# Minibinder interactions with the UPF0102 protein FD145_541

The target is the UPF0102 protein FD145_541 from the Cyanobacteriota/Melainabacteria group, or possibly one domain of it.

Target sequence: MGKESFQIGITGEIIAVEYLTQKGLSVIDRNFHSQQGEIDIIAKDGDIIVFVEVKYYSFRSYGSPLGSVRKSKRQSIIHAAQTFLYKKNLRQINCRFDVISIYRDSGGKTNIDYIKDAFYVN

The site spans one face of a helix near the target's N terminus and the neighbouring strands. The binder is a helical minibinder of 65 residues.

Starting binder: QPSRRYSIEELMDLLREAAEELGLGDRFEEFRARVEAARRESPVEEDTRQAIPDTLMDIGEIAAQ

A model of the two together, with the target as the first chain:
């Protein structure tokens, strides 16, 4: 369970980094950890700091999942983002939270859905 | 509009990194051969490029067994 998820996450992250770079974003950090949460990828889209969650759906999860993020996970990501900004002394910086969903379709082809502004800070 | 495409060579480097990181480095030539086979089977560059994420997903699934 945990081992399977970890190993798939590494290849999913590589796929996501390539995809974001192709879309013109500049990846500036990966696997950022704070005490209360983690962020898979941190990138820049122009002057915007983009926090990206990467979701991978296993071999038996064919389809197009819409990249929803559970409420508790959103809070962990938001906390980690705030910690990142504090540690980097970044103030008055535009930020957004994006999701990349990676899955195989019925033909076995790998698909990537990129959801900009997938959730917001309340 | 400045999208930057990774070259096929850069994509192969990412494939090698993934295989090595997951303890499958000694099988890299097998994975590279899958991409080269896609190249031989289609004149469309996008089919070759599609083989990279497909192979990366295979690597992740093999490593996760």
């Amino acid at each position: 369970m945990g081992k399977e998820s970890f190993q798939i996450g590494i290849t999913g992250e590589i796929i996501a980094v390539e995809y974001l770079t192709q879309k013109g974003l500049s990846v500036i950090d990966r696997n950022f950890h704070s005490q209360q949460g983690e962020i898979d990828i941190i990138a820049k889209d122009g002057d915007i700091i983009v926090f990206v969650e990467v979701k991978y759906y296993s071999f038996r999860s064919y389809g197009s999942p819409l990249g929803s993020v559970r409420k508790s996970k959103r809070q962990s990501i938001i906390h980690a983002a705030q910690t990142f900004l504090y540690k980097k002394n970044l103030r008055q910086i535009n930020c957004r939270f994006d999701v990349i969903s990676i899955y195989r379709d019925s033909g076995g082809k790998t698909n990537i859905d990129y959801i900009k502004d997938a959730f917001y800070v309340n | 509009q400045p999208s930057r495409r990774y070259s096929i060579e850069e994509l192969m480097d990412l494939l090698r990194e993934a295989a090595e990181e997951l303890g499958l480095g000694d099988r890299f030539e097998e994975f590279r051969a899958r991409v080269e086979a896609a190249r031989r089977e289609s004149p469309v560059e996008e089919d070759t490029r599609q083989a990279i994420p497909d192979t990366l997903m295979d690597i992740g699934e093999i490593a996760a067994q």

At the start, binder helix 1 lies against target I10, I14 and E18, while binder helix 3 reaches from target I15 to the strand residues Y56, I102, R104 and T110. All structures and binding effects here are model predictions, so experiments might show otherwise. Each step makes substitutions in the baseline, the best binder so far, and is compared with it.

## Helix 2, away from the contact surface

Step 1 substitutes R to A at position 40 and T to V at position 55, and predicted affinity increases. Neither position, in helices 2 and 3 respectively, keeps a lasting contact with the target before or after. The binder shifts, however, and its R5 gains a salt bridge to target E18 and rests against Q22, while binder Y6 leaves target T21. The benefit is probably indirect and cannot be assigned to either substitution. Both enter the baseline.

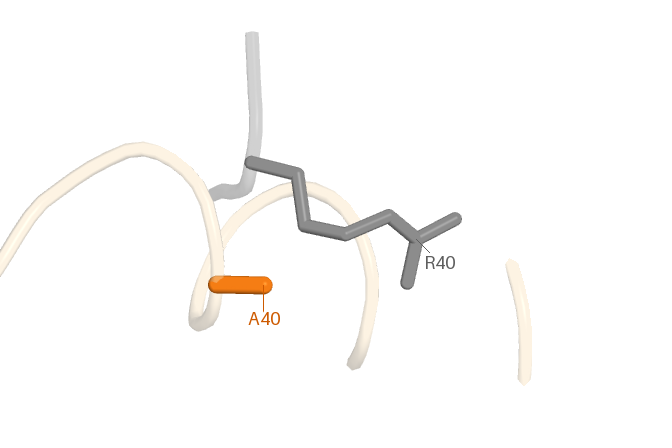
R to A at position 40, with the old side chain gray and the new one orange; target residues, blue in close-ups, are too distant to appear. Dashes in these pictures mark polar contacts in a single prediction; the description keeps to bonds found in a majority of the models.

Step 2, V to L at position 35 with E to I at position 41, is predicted to be neutral. Both helix 2 positions stay clear of the target, so the added hydrophobic surface presumably has nothing to bind. The baseline is unchanged.

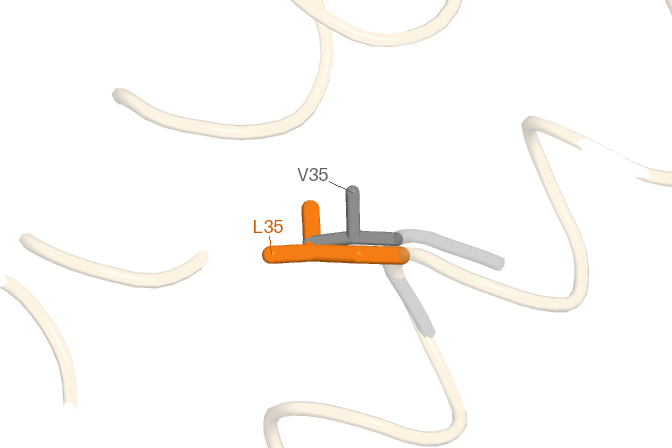
V to L at position 35, with no target residue near enough to draw.

## Helix 3 and the target strands

Step 3 changes M to D at position 57, which is expected to reduce affinity sharply. The methionine lies among target I15, Y56, I102, R104 and T110, where helix and strands meet. With aspartate, the calculation finds no reliable binding arrangement. A short, charged side chain probably fails to fill this largely hydrophobic patch and is costly to remove from water. Methionine stays.

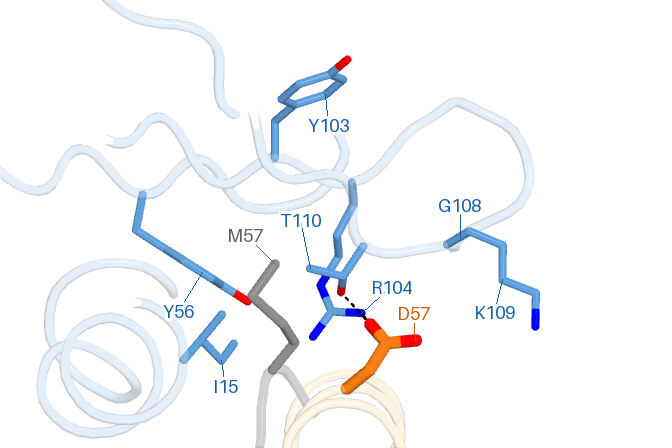
M to D at position 57, near target I15, Y56, R104 and T110.

## Along the target helix

In step 4, E to A at position 21 leaves predicted affinity about the same. Either residue in this helix 1 position only grazes target I10, suggesting that the carboxylate contributes little. The substitution is not kept.

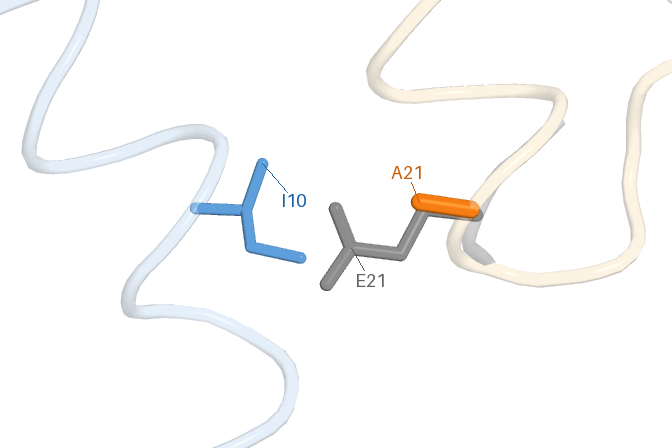
E to A at position 21, beside target I10.

Step 5 pairs R to S at position 5 with E to T at position 21, and the variant is predicted to bind more weakly. In the binder's N-terminal loop, R5 forms a salt bridge with target E18 and lies against T21 and Q22, all of which serine hardly reaches. The new threonine does settle against target I10. Losing the arginine is the likelier cause, though it is not tested alone. Both substitutions are dropped.

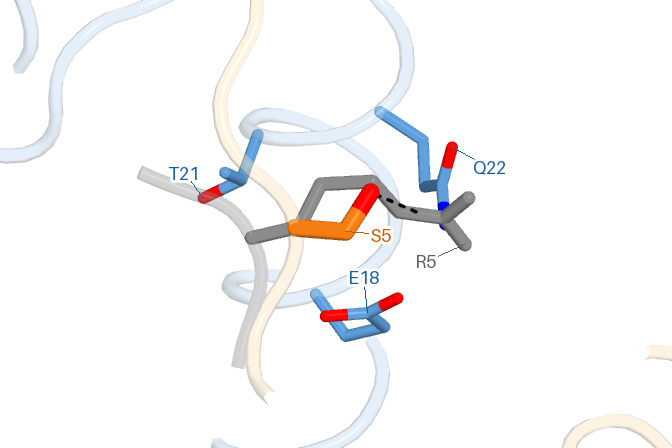
R to S at position 5, with target E18, T21 and Q22.

Step 6, D to Y at position 58 with G to Q at position 60, is disfavored by the calculation. On helix 3, the glutamine gains a hydrogen bond to target T11, but the tyrosine gives up aspartate's salt bridge to target R104. The links from binder R5 to target E18 and from binder E61 to target Y56 also disappear. These losses plausibly outweigh the gain, and the baseline stands.

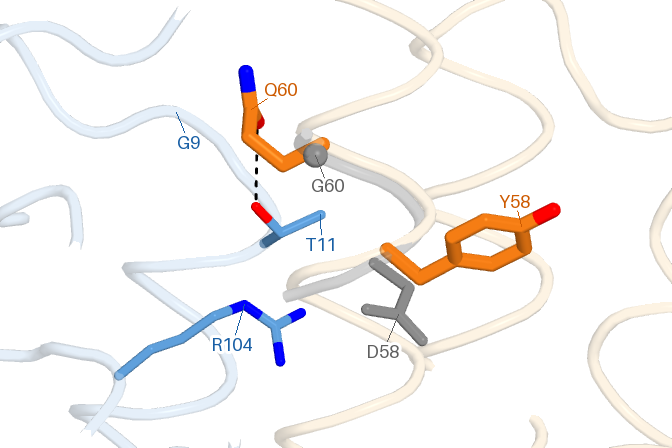
G to Q at position 60 and D to Y at position 58, with target G9, T11 and R104.

Step 7 combines R to D at position 49 and L to Y at position 56, and predicted affinity decreases steeply. In the baseline, binder R49 pairs with target E18, and binder L56 nestles against target T11, I14 and I15. The variant cannot be placed with confidence and is discarded. Repulsion between the acids, crowding by the tyrosine ring, or both could be responsible.

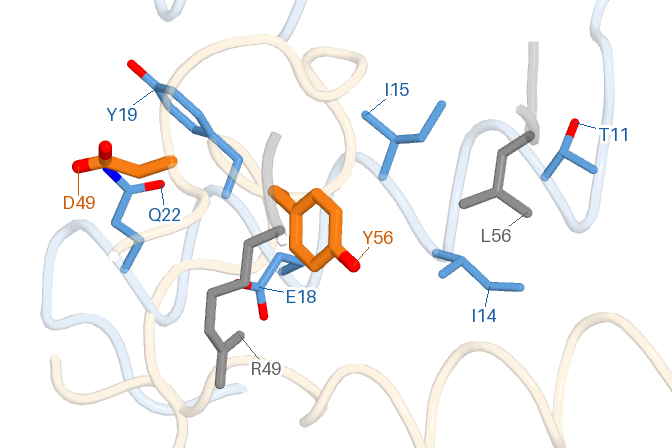
L to Y at position 56 and R to D at position 49, overlaid on the baseline pose near target T11, I14, I15 and E18.

Step 8, A to R at position 18 with D to R at position 54, is predicted to be strongly deleterious. Binder A18 sits against target I10, while binder D54 hydrogen bonds to the backbone and side chain of target T110. No dependable complex emerges for the variant. Arginine may be too large for the first site and unable to replace the hydrogen bond acceptor at the second. Neither is retained.

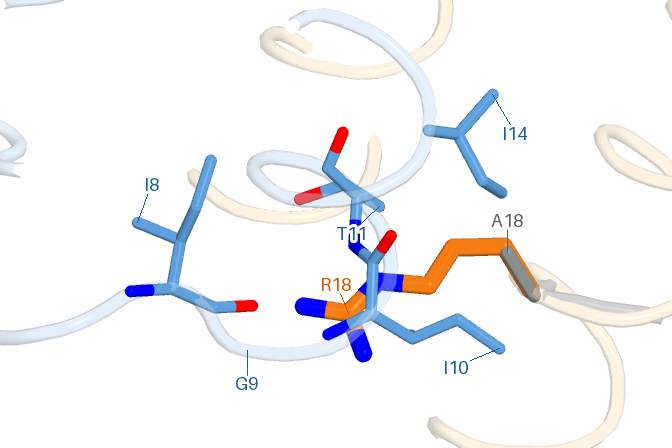
A to R at position 18, overlaid on the baseline pose near target I10, T11 and I14.

With L to H at position 11 and L to S at position 56, the step 9 variant is predicted to bind far more weakly. Binder L11 in helix 1 normally leans on target E18, and binder L56 covers target T11, I14 and I15. The variant's placement is uncertain, but polar replacements probably weaken hydrophobic packing at the interface or within the binder. Both leucines remain.

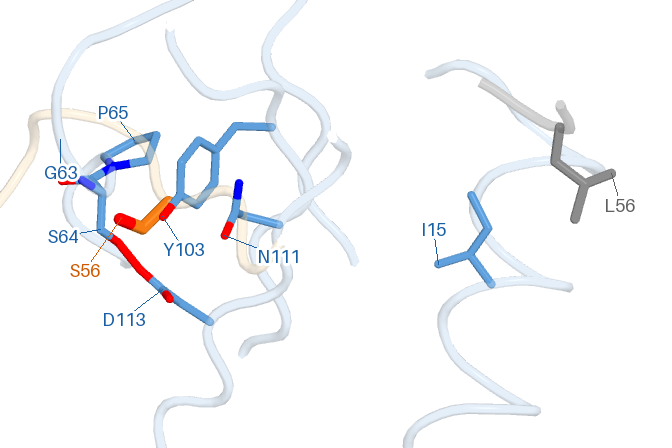
L to S at position 56, overlaid on the baseline pose, with target residues including I15, P65, Y103 and N111.

## The binder's N-terminal loop

Step 10 changes S to T at position 7, with no appreciable effect on predicted affinity. Neither side chain engages the target consistently, and their chemistry is similar. The baseline keeps serine.

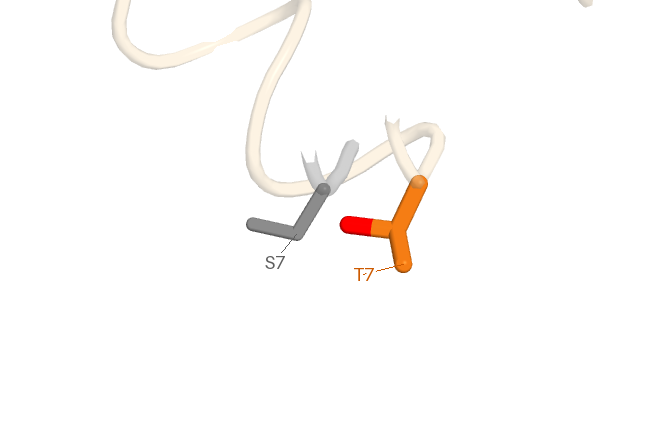
S to T at position 7, with no target residue within drawing range.

Step 11 changes Y to V at position 6 and is strongly disfavored by the calculation. Tyrosine rests on target V17, whereas valine only brushes target T21. Contacts also rearrange farther away: binder A18 and I59 leave target I10 and T11, while binder L22 and A64 meet target Q7 and E4. The large ring may therefore help seat the whole binder, and it stays in the baseline.

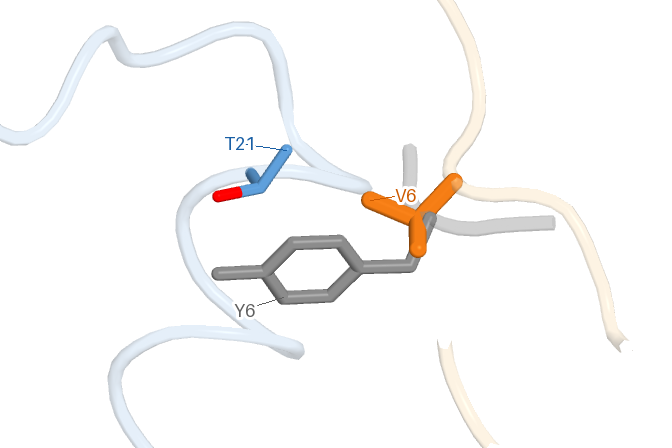
Y to V at position 6 near target T21, with the baseline binder overlaid on the new pose.

## Helix 3 beside target T110

Step 12 changes P to K at position 53 and is expected to enhance affinity greatly. Lysine preserves proline's packing against target I15 and T110, and its backbone adds a hydrogen bond to T110. Nearby, binder Q50 regains contact with target K109 and a hydrogen bond to the T110 backbone, although binder E61 loses its bond to target Y56.

The lysine forms no salt bridge with the target. A plausible explanation is that replacing proline frees a backbone NH and lets this part of helix 3 fit the strand more closely, though the side chain may matter too. This variant becomes the baseline.

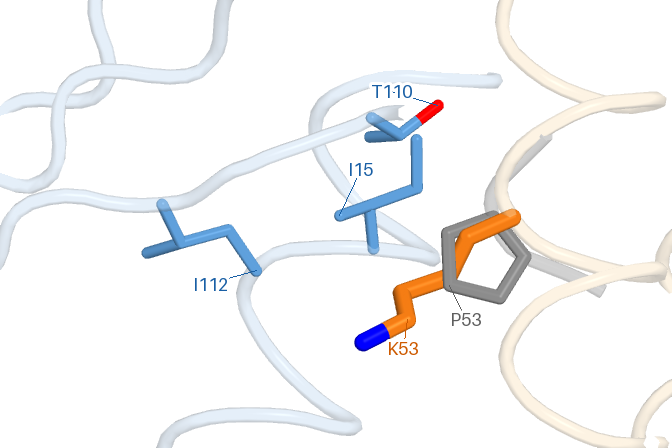
P to K at position 53, with target I15, T110 and I112.

## The rim near target I10

Step 13, R to P at position 4 with L to V at position 22, is predicted to be neutral. Loop position 4 only skims target T21 in either form, while position 22 in helix 1 trades target I10 for Q7. Binder S3 gains hydrogen bonds to the backbone of target L25 and V27, so extra contacts need not raise predicted affinity. Neither substitution is carried forward.

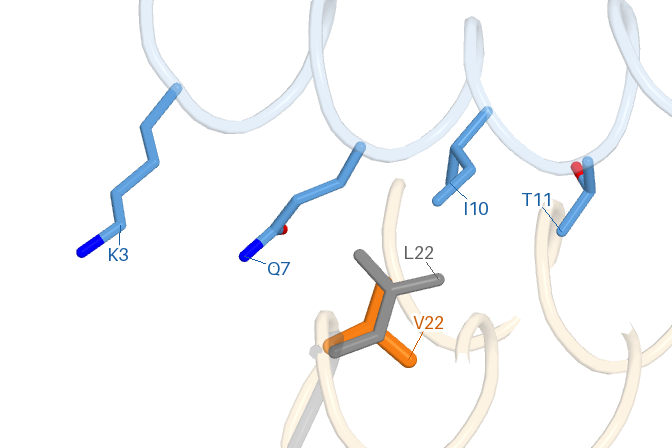
L to V at position 22, with target K3, Q7, I10 and T11.

Step 14 substitutes L to W at position 22 and Q to Y at position 65, and predicted affinity decreases. Tryptophan still touches target I10, but binder A18 no longer does. Unlike glutamine, the terminal tyrosine reaches target F59 and R60 and hydrogen bonds to the latter. The bulky indole may disturb the fit of helix 1, but the contacts do not settle the cause. The baseline holds.

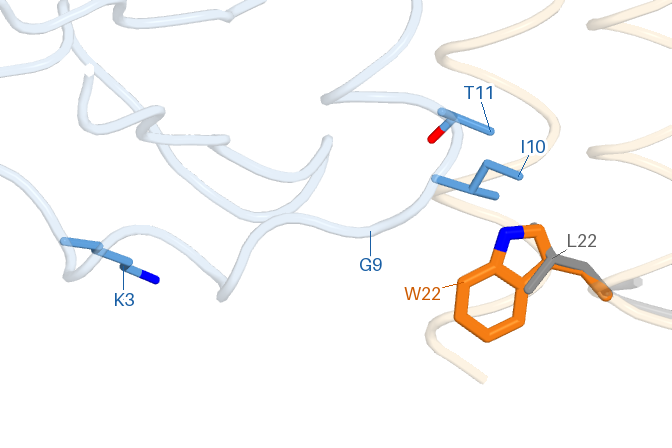
L to W at position 22, with target K3, G9, I10 and T11.

## Between target I15 and the strands

Step 15, Y to P at position 6 with K to L at position 53, is predicted to be deleterious. Proline loses the tyrosine's close contact with target V17 and E18. Leucine lies against target I15, E18 and T110 but lacks the backbone hydrogen bond, so a free NH alone does not guarantee it. Step 11 suggests that removing the tyrosine could suffice, leaving leucine's own effect unclear. Both are set aside.

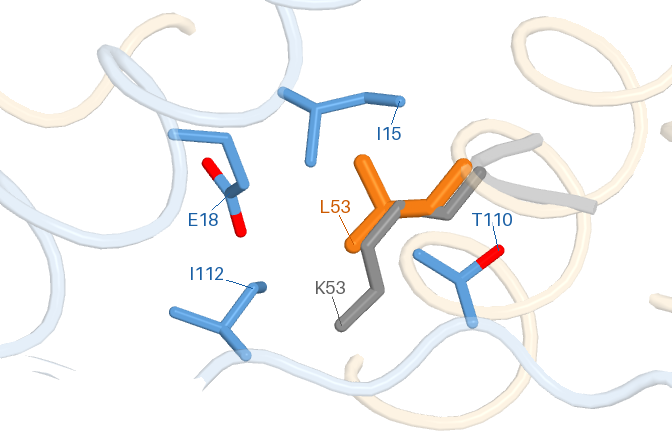
K to L at position 53, with target I15, E18, T110 and I112.

Step 16 changes M to E at position 57, which is expected to reduce affinity. Glutamate makes a salt bridge to target R104 and a hydrogen bond to T110, but forfeits methionine's contacts with target I15, I102 and Y103. Hydrophobic coverage appears to be worth more here than those polar bonds. Glutamate's longer reach may explain why it fares less badly than aspartate, although the baselines differ. Methionine is retained.

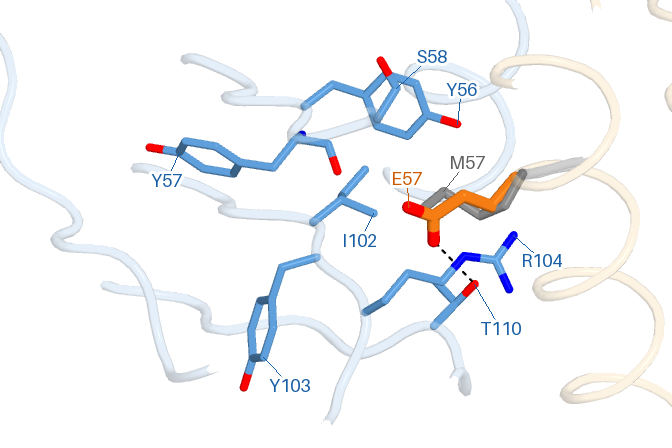
M to E at position 57, with target Y56, I102, Y103, R104 and T110.

## The whole interface

The best design comes from step 12 and is predicted to bind much more tightly than the starting binder. It carries R to A at position 40, P to K at position 53 and T to V at position 55.

Final binder: QPSRRYSIEELMDLLREAAEELGLGDRFEEFRARVEAARAESPVEEDTRQAIKDVLMDIGEIAAQ

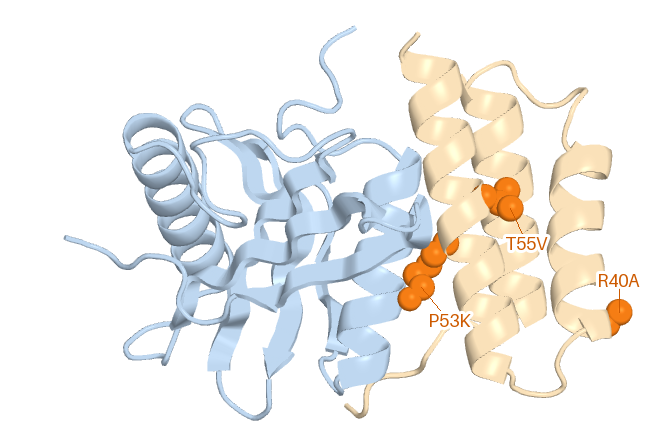
The final complex, with the target pale blue, the binder pale orange and side chains that differ from the start as orange spheres.

The predictions favor a hydrophobic centre bordered by polar contacts. Single substitutions give the clearest support to methionine at binder position 57 between the target's helix and strands, tyrosine at position 6 against target V17, and lysine rather than proline at position 53, with its backbone bonded to target T110.

Paired substitutions suggest, less firmly, keeping leucines at binder positions 11 and 56 and a small residue at 18. They also point to arginines at 5 and 49 for target E18, a hydrogen bond acceptor at 54 for target T110, and an acid at 58 for target R104.

The calculation disfavors acids at binder position 57, a small replacement for the ring at 6, and combinations that remove those charge pairs or put bulky residues against the target helix.